# Editing a minibinder against an actinomycete ADP-ribose pyrophosphatase

Target, ADP-ribose pyrophosphatase from Actinomycetes: MDSIRALASRQVYQNNWLTIREDDIRRPDGSSGIYAVVDKPTYALVIPRDGDRFHLVEQFRYPLGLRRWEFPQGTAPDRADLEPAALAARELREETGLTAASLVELGMLDVAPGMSSQRGRVFLATGIIEGPHDREHEEQDMRSAWFERAEIEQMMRDGVITDAQSMAAWTLLLLAGH

Starting minibinder, 67 residues: RKSREELEEELEELIAAMEEVAENSDDEELAEDIKAILKYLKEGPDWSDEEYEAALSNQSAMVAEAQ

Co-folded model of the target and the binder:
């Protein structure tokens, strides 16, 4: 008796960022069903640290219709197969203008395993070098700032930070002894 | 497990390689990033051994890809 098996798979949607497939499945009891899966590239999440301060970004999350403070995170839009640390460095630079001399991987996260194959890699970034902040912002409304540890933890208690991946990354940071 | 002295020796070799990539690269953004990192590394970072090893690995991989 095994897990659910895929019998057939078809792509039902695609754009520049994701695909959706629908699999015909066989359950262990022999019954048939359908499972829809969102396939997205691996993302990187970066915890930038300078002394006792950590860097966050605030951005608009269109599916929620809300602005939230989060650790920098994202995927390459062209689905490039970057080394994970290189992806982390690119996301950090693009969202914050920061460069890090050291990127230590802290762990991996399953983003939404009931609906998506996507996983994320979490990095601690140190040796922070501030670069110019004059990128042509597609909006612009993205801000970034440094916060003390206690401020971040209070923001989590108060519901200012509700991004699950950011909170999980903070957990990985603490468990690594940081 | 490498001693801190061994890590520092590897850093010196890496710095030389990074300088060469920055000087010869046609990618201005890459060269600019390398120069910023070099400035930091030459100041003698106060890192744990783990951070030091990660930096060596990260930057060695970048140098190898750029060559």
């Amino acid at each position: 008796m095994d897990s659910i098996r895929a019998l057939a798979s078809r792509q039902v949607y695609q754009n520049n960022w994701l695909t959706i497939r629908e699999d015909d499945i066989r359950r262990p009891d022999g019954s048939s069903g359908i499972y829809a899966v969102v396939d997205k590239p691996t993302y990187a999440l970066v915890i930038p640290r300078d002394g006792d301060r950590f860097h966050l970004v605030e951005q608009f999350r269109y599916p929620l219709g809300l602005r939230r403070w989060e650790f920098p995170q994202g995927t390459a839009p062209d689905r490039a197969d970057l080394e994970p640390a290189a992806l982390a460095a690119r996301e950090l630079r693009e969202e914050t203008g920061l460069t890090a001399a050291s990127l230590v991987e802290l762990g991996m996260l399953d983003v939404a395993p009931g609906m998506s194959s996507q996983r994320g890699r979490v990095f601690l970034a140190t040796g922070i070098i501030e670069g110019p902040h004059d990128r042509e912002h597609e909006e612009q409304d993205m801000r970034s700032a440094w916060f003390e540890r206690a401020e971040i933890e209070q923001m989590m208690r108060d519901g200012v930070i509700t991004d699950a991946q950011s909170m999980a990354a903070w957990t990985l940071l603490l468990l690594a002894g940081h | 497990r490498k001693s801190r002295e061994e890590l520092e020796e590897e850093l010196e070799e890496l710095i030389a390689a990074m300088e060469e990539v920055a000087e010869n690269s046609d990618d201005e953004e890459l060269a600019e990033d390398i120069k910023a990192i070099l400035k930091y590394l030459k100041e003698g970072p106060d890192w744990s051994d783990e951070e030091y090893e990660a930096a060596l690995s990260n930057q060695s991989a970048m140098v190898a890809e750029a060559q």

The site is a patch of target strands, including Thr99 to Val104 and Thr126 to Ile129, with Arg93 on a neighboring helix. The binder meets it with helix 2, helix 3 and the loop between them. All structures and binding outcomes here are computer predictions, not measurements. Each trial edits the best design so far and is compared with it.

## Positions off the contact surface

Trial 1 makes S57E in helix 3, where the binder's Ser57 has no lasting contact with the target. Predicted binding is essentially unchanged, and the edit is not kept. The glutamate also finds no partner, which probably explains why the added charge matters little.

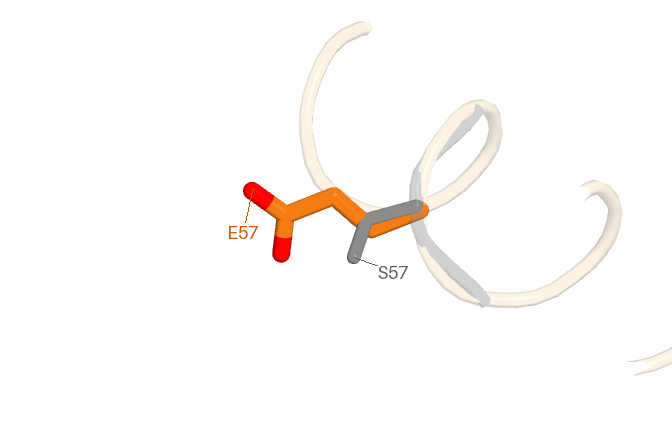
S57E, with no target residue near enough to draw; close-ups show the old side chain in gray, the new one in orange and target residues in blue. Throughout, dashed lines are the polar contacts of just the one model drawn; the discussion ignores those that don't recur across predictions.

Trial 2 makes L11I in helix 1, at another binder residue that does not engage the target. Predicted affinity holds level, so the starting design stays. Isoleucine likewise makes no contact and preserves the position's hydrophobic character.

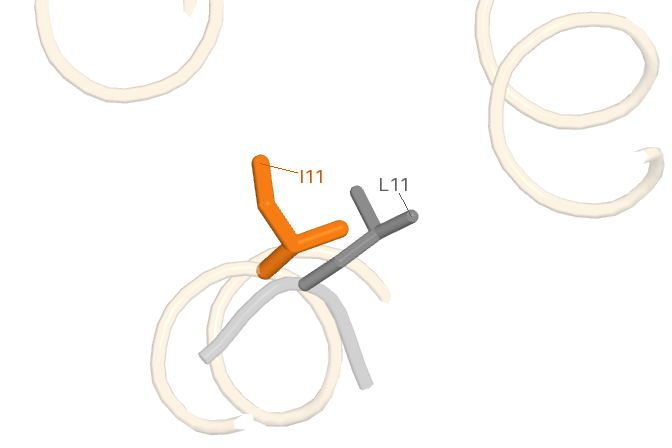
L11I, with no target residue within drawing range.

## Polar contacts of helices 2 and 3

Trial 3 combines E29D+W47L+A55L. The binder's Glu29 forms a salt bridge with target Arg93, and its Ala55 lies against Ser102. Its Trp47 rests on target Ala101, Ser102 and Gly127 and hydrogen bonds to Thr126. The combination is strongly disfavored by the calculation, which finds no reliable binding pose. A shorter acid, a reshaped loop residue or crowding at Ser102 could each be responsible.

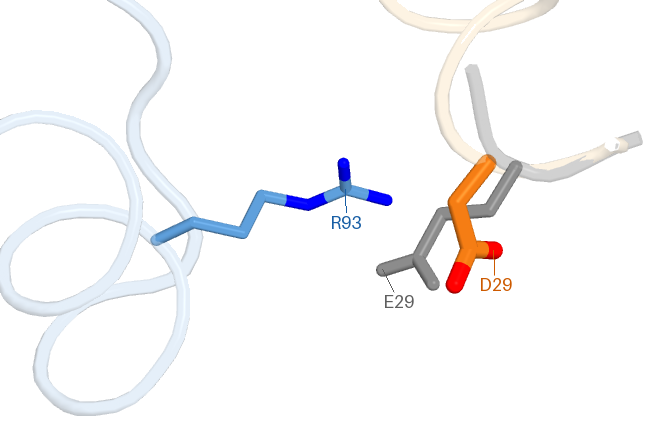
E29D beside target Arg93, with the variant overlaid on the earlier design's pose.

Trial 4 tests E32Q+L41V+E51A. In the binder, Glu32 has no regular partner and Leu41 only grazes target Ala101. Glu51 makes a backbone hydrogen bond with target Ser102, and both packs against and hydrogen bonds to Thr126. Predicted binding is much weaker, with no dependable placement. Alanine could not reproduce the side-chain contacts of Glu51, although the other edits may contribute.

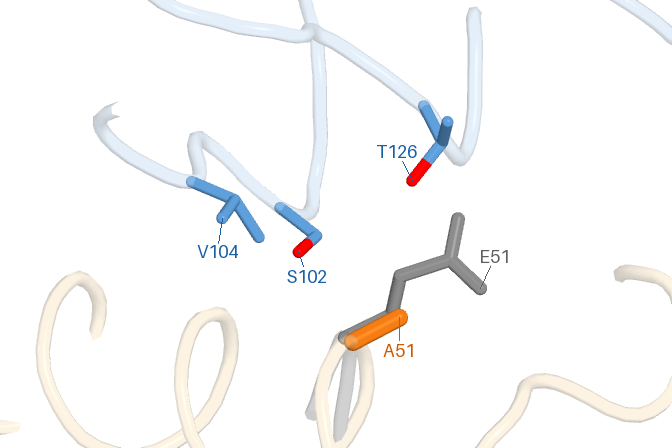
E51A with target Ser102, Val104 and Thr126, overlaid on the earlier design's pose.

Trial 5 makes E51T alone, changing the same binder contact with target Ser102 and Thr126. Predicted affinity falls sharply, and the pose is again uncertain. One edit at this position is therefore enough to unsettle the modelled complex. Threonine can hydrogen bond, but it is short, uncharged and less suited to a helix, so it probably cannot reproduce the fit of glutamate.

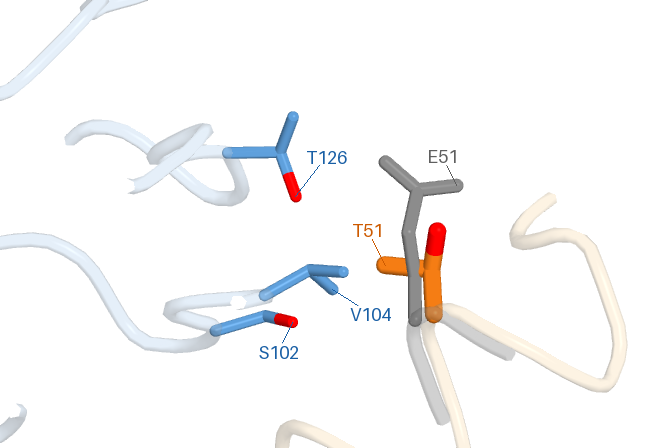
E51T with target Ser102, Val104 and Thr126, overlaid on the earlier design's pose.

Trial 6 joins E32D+E50I+N58V. Binder Glu32 is without a steady partner, Glu50 leans on target Val104, and Asn58 hydrogen bonds to the backbone of target Leu103. The calculation heavily disfavors this set and cannot place it with confidence, leaving the starting design in front. Valine has no polar side-chain group to offer the target backbone, a plausible cost that cannot be separated from the other changes.

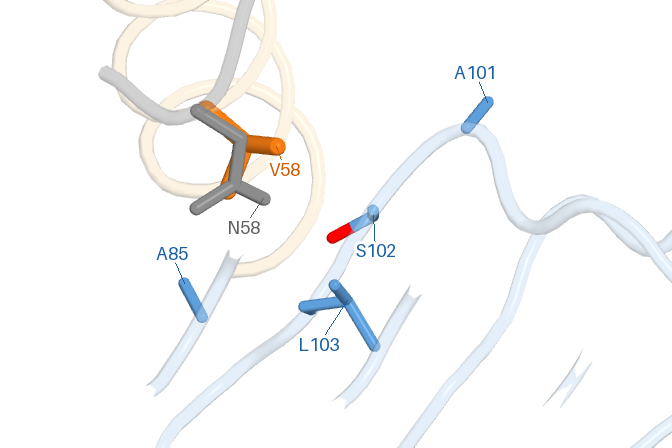
N58V near target Ala85, Ala101, Ser102 and Leu103.

## The loop and the start of helix 3

Trial 7 makes W47M, replacing the binder tryptophan that covers target Ala101, Ser102 and Gly127 and bonds to Thr126. Predicted binding is much stronger, and this becomes the best design so far. Met47 only brushes Ala101, Ser102 and Thr126. Elsewhere, binder Asp33 gains packing and a hydrogen bond with target Thr99, while binder Gln59 loses its bond to the backbone of Ala101.

A slimmer, flexible side chain may let the helices settle more comfortably on the strands. Leucine is also smaller than tryptophan, but it came with other edits in trial 3, so its own effect is unknown.

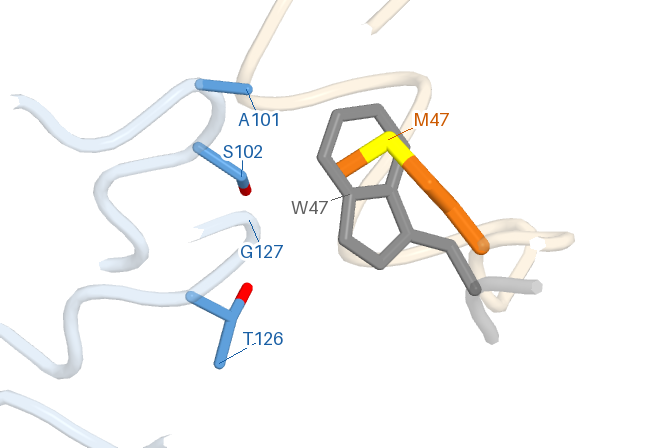
W47M with target Ala101, Ser102, Thr126 and Gly127.

Trial 8 adds D49H in helix 3, where binder Asp49 has no persistent target contact. Predicted affinity rises, and the edit is carried forward with W47M. His49 makes no steady contact either, and the hydrogen bond from binder Glu51 to target Thr126 disappears. The contacts do not explain the gain, though removing a negative charge from a very acidic binder might help.

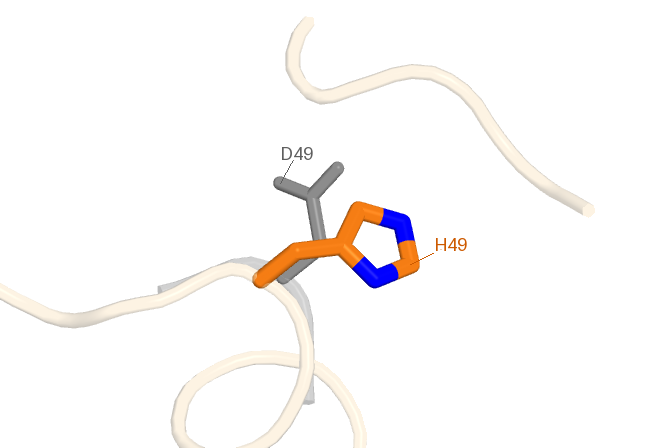
D49H, with no target residue close enough to show.

## Across the three helices

Trial 9 combines E29D+E32R+E51L. In the best design so far, binder Glu29 and Glu32 both form salt bridges with target Arg93; Glu29 also packs against it, and Glu32 against Pro132. Binder Glu51 retains its backbone bond with Ser102 and its packing on Thr126. Predicted binding is far weaker, and no convincing pose emerges. Arginine at 32 would bring like charges together, while leucine removes the acid at the already sensitive position 51. No single edit can be blamed.

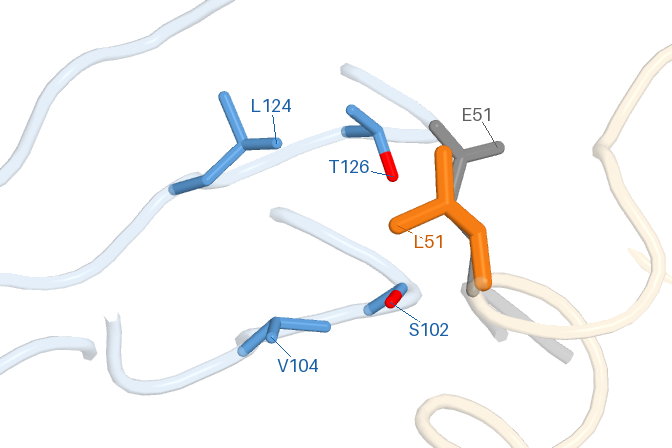
E51L among target Ser102, Val104, Leu124 and Thr126.

Trial 10 tests E5A+E29D+N58M. Binder Glu5 makes no lasting contact, Glu29 pairs with target Arg93, and Asn58 bonds to the backbone of target Leu103. Predicted affinity drops steeply, leaving the binder's position unresolved. Aspartate may reach Arg93 less well, and methionine lacks the amide of asparagine, but their effects are confounded.

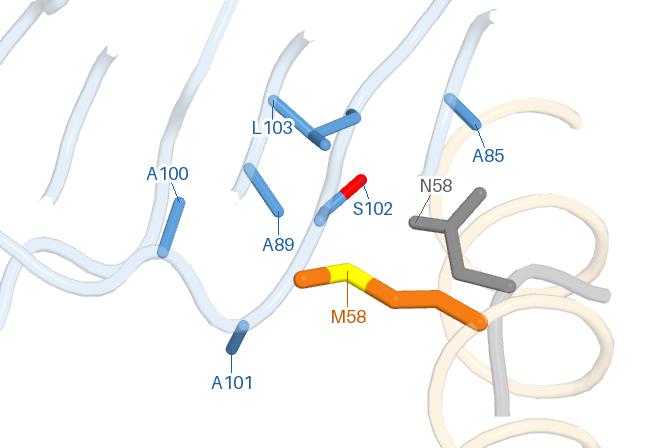
N58M near target Ala85, Ala89, Ala100, Ala101, Ser102 and Leu103.

Trial 11 makes Y40W in helix 2, where binder Tyr40 lies across target Ala101, Gly127 and Ile129. The edit is strongly disfavored by the calculation. Trp40 keeps Ala101 and Gly127 but loses Ile129, and binder Glu29 and Asp33 stop packing against target Arg93. The return of the bond from Glu51 to target Thr126 does not compensate. The larger ring probably fits this shallow surface poorly and shifts helix 2.

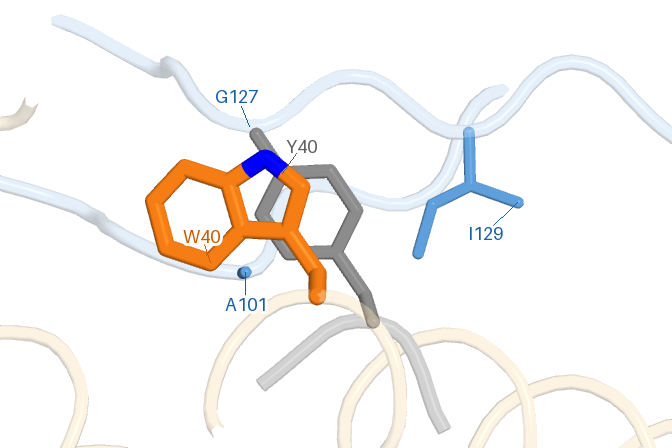
Y40W with target Ala101, Gly127 and Ile129.

Trial 12 joins R4K+E8K+S57E, at binder positions that have no steady target contacts. Predicted binding is stronger, and all three edits join W47M and D49H in the best design so far. The new residues also stay out of contact. However, binder Glu50 gains a hydrogen bond to target His178, and Glu51 packs against Ser102 and recovers its bond to Thr126. The effect seems indirect, perhaps through charge distribution or helix stability. S57E alone was neutral in the starting design, but its share here is unknown.

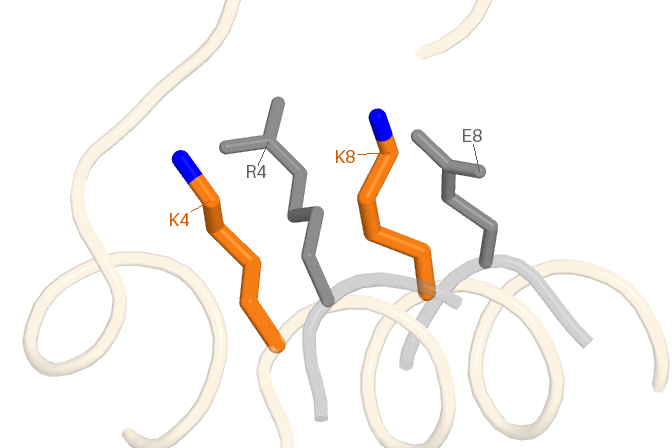
R4K and E8K, with no target residue near enough to draw.

Trial 13 makes I37T+E51K+N58T. Binder Ile37 sits on target Thr99 and Ala101, Glu51 packs and bonds with Ser102 and Thr126, and Asn58 does both with Leu103. Predicted affinity falls a long way, with no trustworthy pose. Reduced hydrophobic packing, a reversed charge and a shorter hydrogen-bonding side chain are all possible causes.

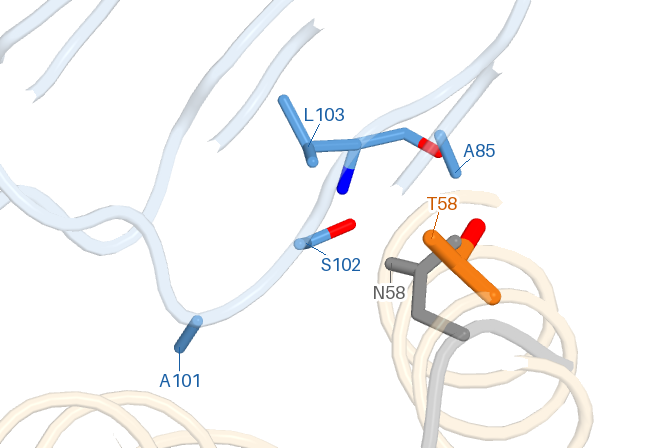
N58T with target Ala85, Ala101, Ser102 and Leu103, overlaid on the earlier design's pose.

## Helix 2 beside target Ile129

Trial 14 makes A36G, removing the binder methyl group that rests on target Ile129. Predicted binding is about the same, and the edit is not adopted. Gly36 is only just in contact with Ile129, which suggests that the methyl contributes little.

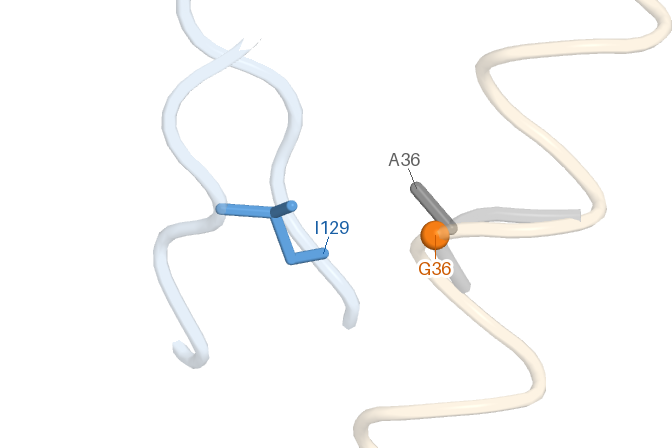
A36G beside target Ile129.

Trial 15 makes A36F at the same contact between binder Ala36 and target Ile129. Predicted binding is much weaker. Phe36 packs against Ile129 and extends to target Gly131 and Pro132, while binder Asn58 loses its packing on Leu103. Since glycine is tolerated, the likely problem is bulk: the ring may tilt the binder at the expense of helix 3.

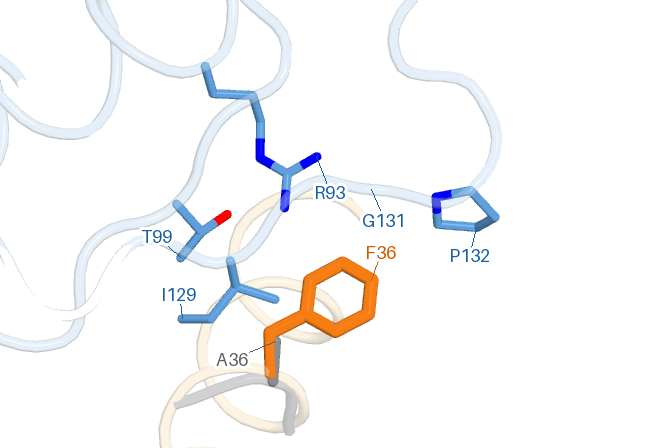
A36F with target Arg93, Thr99, Ile129, Gly131 and Pro132.

## The complete interface

The best design overall comes from trial 12 and carries R4K+E8K+W47M+D49H+S57E. Its predicted binding is much stronger than that of the start, and its interface is modelled with confidence.

Final minibinder: RKSKEELKEELEELIAAMEEVAENSDDEELAEDIKAILKYLKEGPDMSHEEYEAALENQSAMVAEAQ

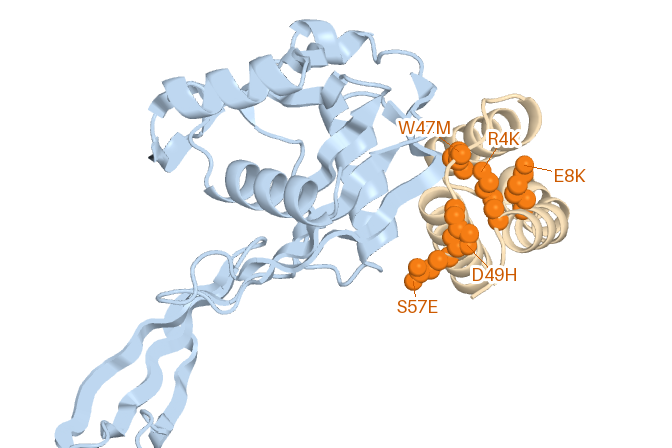
The final complex, with the target in pale blue, the binder in pale orange and side chains that differ from the start as orange spheres.

On helix 2, the predictions favor an acidic cluster facing target Arg93: binder Glu32 and Asp33 form salt bridges, Glu29 packs alongside, and Asp33 also bonds to Thr99. Next to it, hydrophobic Ile37 covers target Thr99 and Ala101, and Tyr40 spans Ala101, Gly127 and Ile129. A small residue suits position 36, and methionine is preferred to tryptophan at 47.

On helix 3, the predictions favor keeping Glu51 against target Ser102 and Thr126, and Asn58 at the backbone of Leu103. Binder Glu50 and Ala54 cover target Val104, with Glu50 also reaching His178. The evidence for Glu51 includes an isolated edit, whereas positions 29, 32, 37, 50 and 58 were changed only in combinations.

The clearest things to avoid, by these calculations, are threonine at 51, tryptophan at 40 and phenylalanine at 36. They favor side chains that fit the strands closely without added bulk, and they also reward some changes outside the contact surface.